The target is a bacterial plasmid maintenance system killer protein. Its binding site is a largely helical surface with adjoining loops.

Target sequence: MIKSFKDKQAETIARGKRSRKLPHDMQRSALKKLRQLDAAATLDDLRIPPGNRLEALQGDRSGQYSIRINDQWRLCFRFEDGNAQDVEIVDYHYSEAI

Starting minibinder, 73 residues: ETKYRRYSRRFRFYTVLFLDLLEDVDSWTDQDYRYARFLIKQIAKYARKAAFYRENGDDANLANDSDDDTDDQ

The site runs from the target's basic Arg28, Lys32 and Arg35, past Gln36 and three alanines (39 to 41), to Asp45 and the nonpolar Ile48, Pro49 and Pro50. The binder's first helix lay along it. All structures and binding effects described here, however plausible, are predictions rather than measurements. Each round made changes to the working design, the best binder so far, and was compared with it.

## Round 1: positions 13 and 23

Phe13Lys + Glu23Tyr was predicted to be neutral and was not kept. Phe13 had rested on target Ala39, Ala40 and Asp45. In a different pose, the lysine touched target Ala39 and formed a salt bridge with Asp38, perhaps offsetting the loss of Glu23's bridge to target Arg35. The tyrosine found no lasting partner.

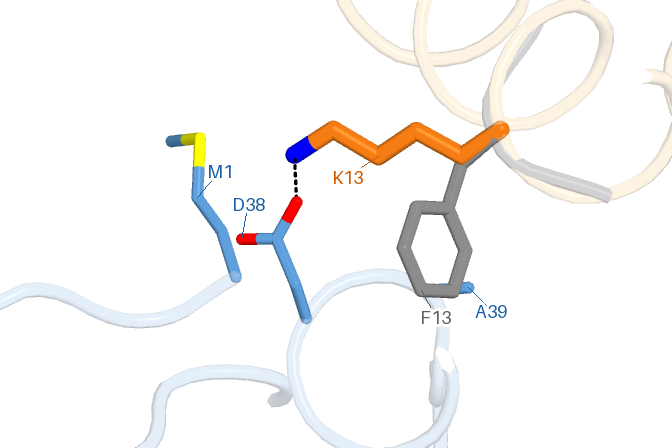
Phe13Lys near target Asp38 and Ala39, with the old binder laid onto the new pose, the old side chain gray, the new one orange and target residues blue. The close-ups each come from a single predicted structure, whose polar contacts are dashed; a bond that most other predictions lack is treated as absent in the text.

## Round 2: positions 17 and 20

With Leu17Phe + Asp20Glu, predicted affinity fell sharply. Leu17 had nestled against target Gln36, Ile48 and Pro49, and Asp20 against target Lys32. The variant could not be placed reliably, so crowding by the larger side chains is only a possible explanation.

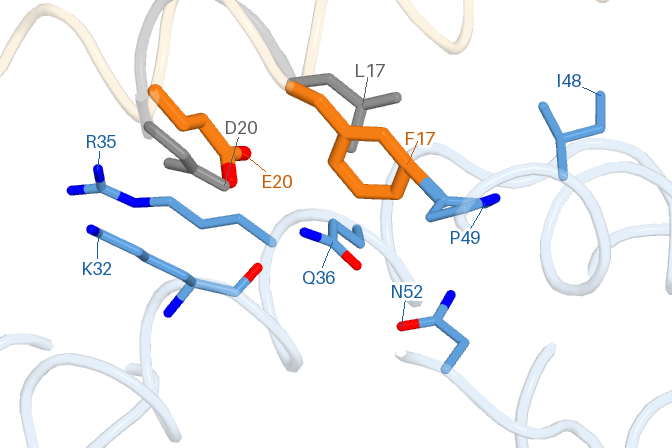
Leu17Phe + Asp20Glu near target Lys32, Gln36, Ile48 and Pro49.

## Round 3: positions 10 and 24

Arg10His + Asp24Ala was predicted to be neutral, leaving the working design unchanged. Alanine gave up salt bridges to target Arg28 and Lys32, while histidine gained a hydrogen bond to target Asp45. That bond and other new contacts, including one from binder Arg9 to the backbone of target Ala40, may have compensated.

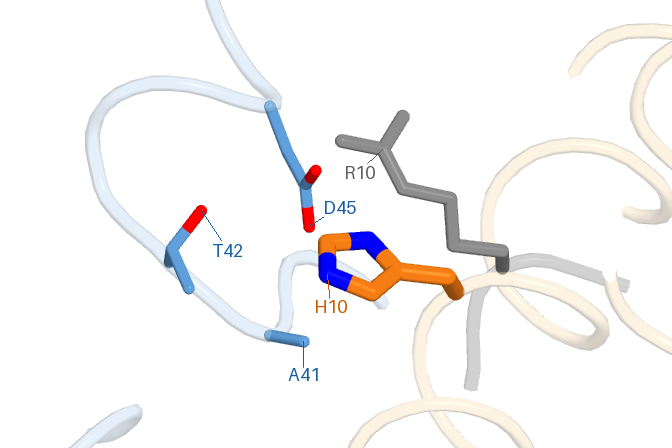
Arg10His near target Ala41, Thr42 and Asp45.

## Round 4: position 17

Leu17Asn was predicted to be strongly deleterious. A small polar amide replaced the leucine lying on target Gln36, Ile48 and Pro49, and no dependable pose emerged. The starting interface apparently relied on that packing.

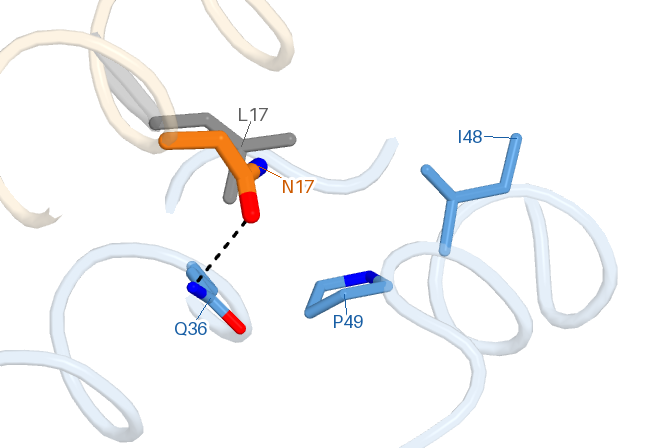
Leu17Asn beside target Gln36, Ile48 and Pro49.

## Round 5: positions 16 and 20

Val16Ile + Asp20Ala was predicted to diminish binding. Val16 had touched target Arg35, Gln36 and Ala39, and Asp20 had touched target Lys32. With the variant's placement uncertain, the contacts did not reveal whether the larger or the smaller side chain was responsible.

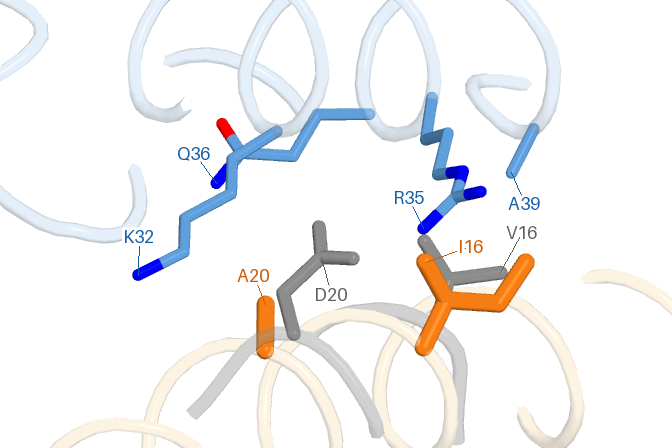
Val16Ile + Asp20Ala with target Lys32, Arg35, Gln36 and Ala39.

## Round 6: position 20

Asp20Leu was predicted to boost binding greatly and entered the working design. Whereas aspartate had met only target Lys32, leucine lay against Lys32, Arg35 and Gln36, with a backbone hydrogen bond to Lys32. Those side chains have hydrocarbon stems beneath their polar tips, which probably suited leucine. Binder Glu23 also gained a backbone hydrogen bond to target Arg28, and binder Tyr35 reached target Pro49, though Val16 lost touch with target Arg35.

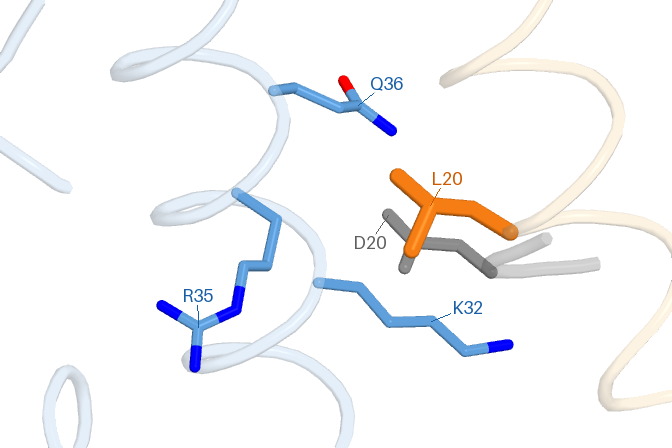
Asp20Leu beside target Lys32, Arg35 and Gln36.

## Round 7: positions 13 and 16

Phe13Lys + Val16Trp was predicted to diminish binding severely. Both original residues had covered target Ala39, and the variant had no convincing pose. Because Lys13 had appeared in a neutral pair, tryptophan's bulk was a plausible cause, though it was not tested alone.

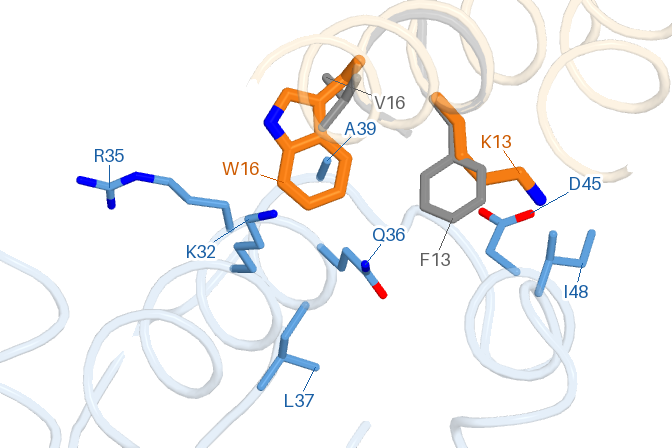
Phe13Lys + Val16Trp laid onto the earlier design's pose, near target Gln36, Ala39 and Asp45.

## Round 8: positions 16 and 20

Predicted affinity fell steeply with Val16Trp + Leu20Gln. Tryptophan added bulk where valine had met target Ala39, and glutamine brought polarity where leucine had covered target Lys32, Arg35 and Gln36. Either could explain why no reliable pose was found.

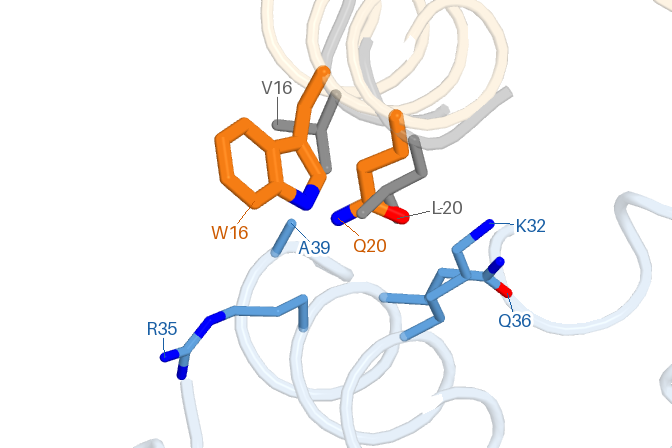
Val16Trp + Leu20Gln laid onto the earlier design's pose, near target Lys32, Arg35, Gln36 and Ala39.

## Round 9: positions 17 and 20

Leu17Arg + Leu20Ile was predicted to be highly deleterious. The leucines had spanned target Lys32, Arg35, Gln36 and Ile48, and the new arrangement was unresolved. A charge near target Ile48, or isoleucine's branching close to the backbone, may have disturbed the fit.

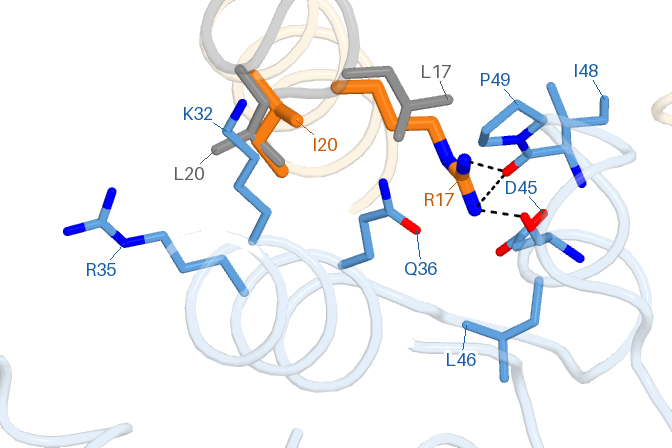
Leu17Arg + Leu20Ile with target Lys32, Arg35, Gln36 and Ile48.

## Round 10: positions 17 and 23

Leu17Ala + Glu23Gln brought a large fall in predicted affinity. Alanine removed most of the side chain that had reached target Gln36 and Ile48, while glutamine removed a negative charge beside target Arg28 and Lys32. Both losses could have mattered, but there was no trustworthy pose to inspect.

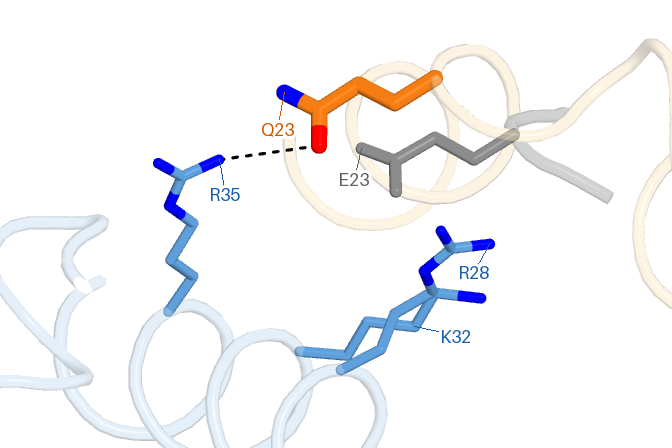
Glu23Gln near target Arg28, Lys32 and Arg35.

## Round 11: positions 17 and 20

Leu17Phe + Leu20Tyr was predicted to diminish binding greatly. Aromatic rings replaced both leucines flanking target Gln36, and the binder's position became uncertain. The rings may have been too large for this stretch of the interface.

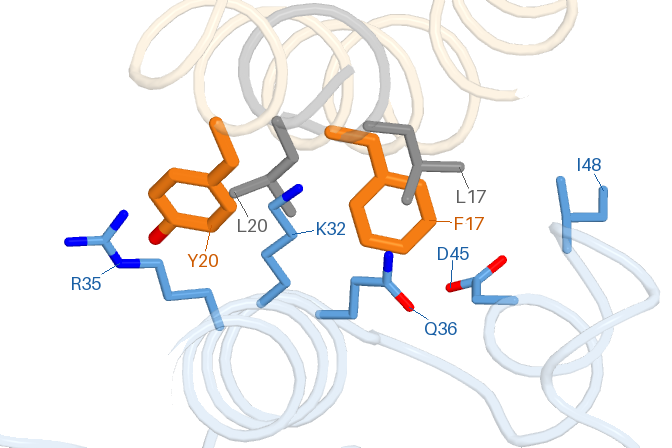
Leu17Phe + Leu20Tyr near target Lys32, Arg35, Gln36 and Ile48.

## Round 12: positions 14 and 71

Tyr14Phe + Asp71Phe was predicted to be beneficial and was carried forward. Phe14 stayed against target Ile48, while Phe71, in the binder's tail loop, reached target Pro50, whereas aspartate had lacked a stable partner. Covering this nonpolar patch plausibly helped, though neither change was isolated. Binder Arg10 also gained a salt bridge to target Asp45, while Leu17 lost contact with target Ile48, and Leu20 with target Gln36.

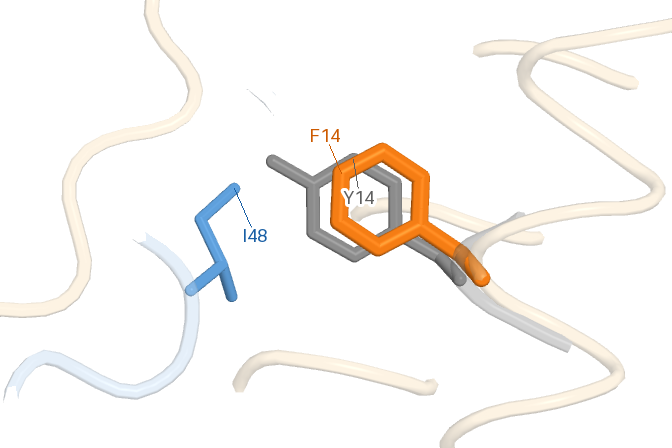
Tyr14Phe beside target Ile48.

## Round 13: positions 24 and 69

Asp24Trp + Asp69Ser was predicted to be strongly deleterious. Tryptophan leaned on target Arg28 but forfeited the salt bridges to Arg28 and Lys32, a likely cost. Target Lys32 also lost its backbone hydrogen bond with binder Leu20 and its packing with Glu23. Loop position 69 only grazed target Ile48 before and after.

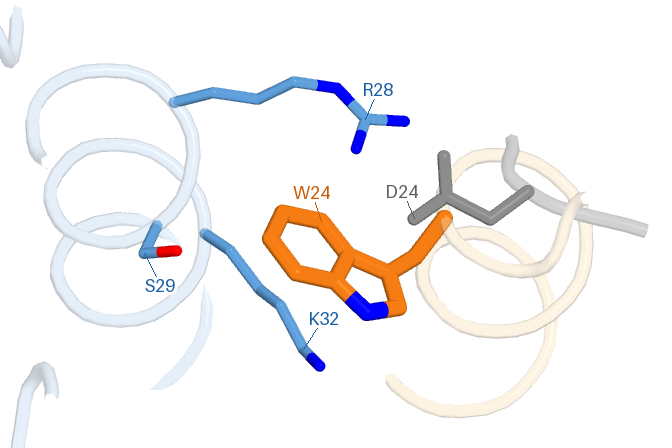
Asp24Trp near target Arg28, Ser29 and Lys32.

## Round 14: position 24

With Asp24Lys, predicted affinity fell. Lysine made no persistent contact where aspartate had paired with target Arg28 and Lys32, consistent with repulsion between like charges. Some packing returned elsewhere, but binder Leu20 lost its hydrogen bond to target Lys32 and its contact with Arg35.

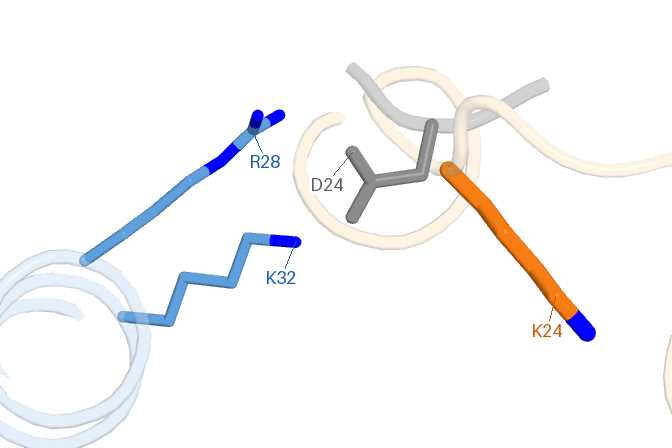
Asp24Lys with target Arg28 and Lys32.

## Round 15: position 24

Asp24Pro was predicted to diminish binding. Both salt bridges disappeared, as did binder Leu20's hydrogen bond to target Lys32, and proline supplied no steady contact. Besides removing the charge, it may have distorted the helix.

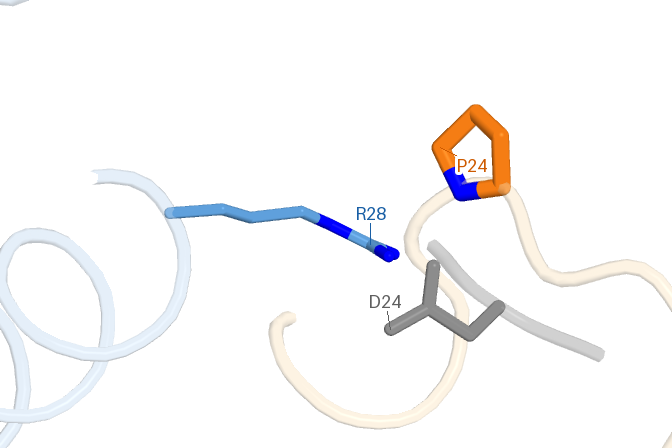
Asp24Pro near target Arg28, with the old binder laid onto the new pose.

## Round 16: positions 9 and 17

Predicted affinity rose with Arg9Lys + Leu17Asn, and both changes were kept. Lysine rested on target Ala41 as arginine had, while asparagine replaced packing against target Gln36 with a hydrogen bond. Binder Phe13, Tyr35 and Phe38 gained contacts with target Pro49, Pro50 and Ile48, respectively.

Leu17Asn alone had been predicted to be strongly deleterious in round 4. By now, however, Leu17 no longer reached target Ile48, and packing added elsewhere may have freed the position for a polar role. A contribution from Arg9Lys could not be separated out.

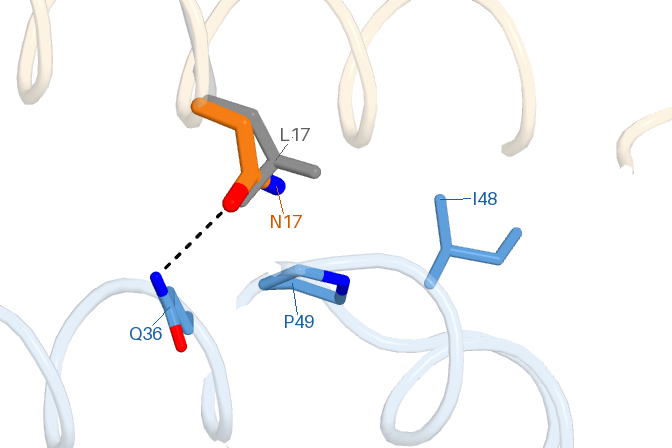
Leu17Asn near target Gln36, Ile48 and Pro49.

## The final design and the target's preferences

The round 16 variant was the best overall, with predicted affinity far above that of the start. It carried Arg9Lys + Tyr14Phe + Leu17Asn + Asp20Leu + Asp71Phe.

Final sequence: ETKYRRYSKRFRFFTVNFLLLLEDVDSWTDQDYRYARFLIKQIAKYARKAAFYRENGDDANLANDSDDDTFDQ

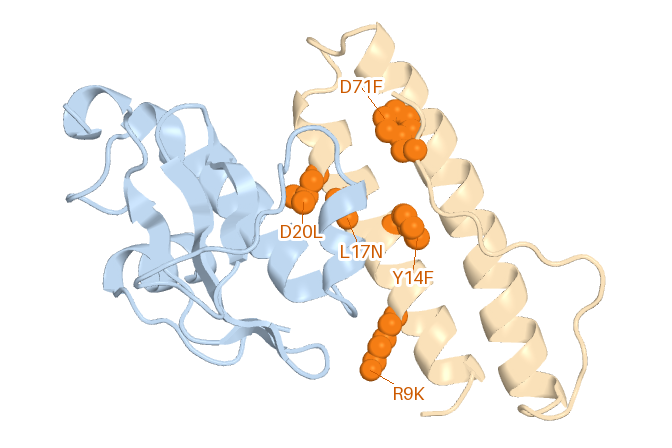
The final complex, with the target pale blue, the binder pale orange and side chains that differ from the start as orange spheres.

The predictions favor a binder helix with leucine at 20 against the stems of target Lys32 and Arg35, the only gain traced to a single change. They also favor acidic residues at 23 and 24, facing target Arg28 and Lys32. Further along, the preferred side chains are a compact valine at 16 and phenylalanine at 13 over the target's alanines, with arginine at 10 opposite target Asp45. Aromatics at binder positions 14, 35, 38 and 71 cover target Ile48 and Pro50. Position 17 depends on context: leucine suited the starting interface, while asparagine was favored only in the later one, alongside Lys9.

The predictions argue against removing the charge at 24, which was tolerated only once, together with Arg10His. They also discourage larger residues at 16 and 17, and glutamine, isoleucine or tyrosine in place of Leu20, although that evidence came entirely from paired changes.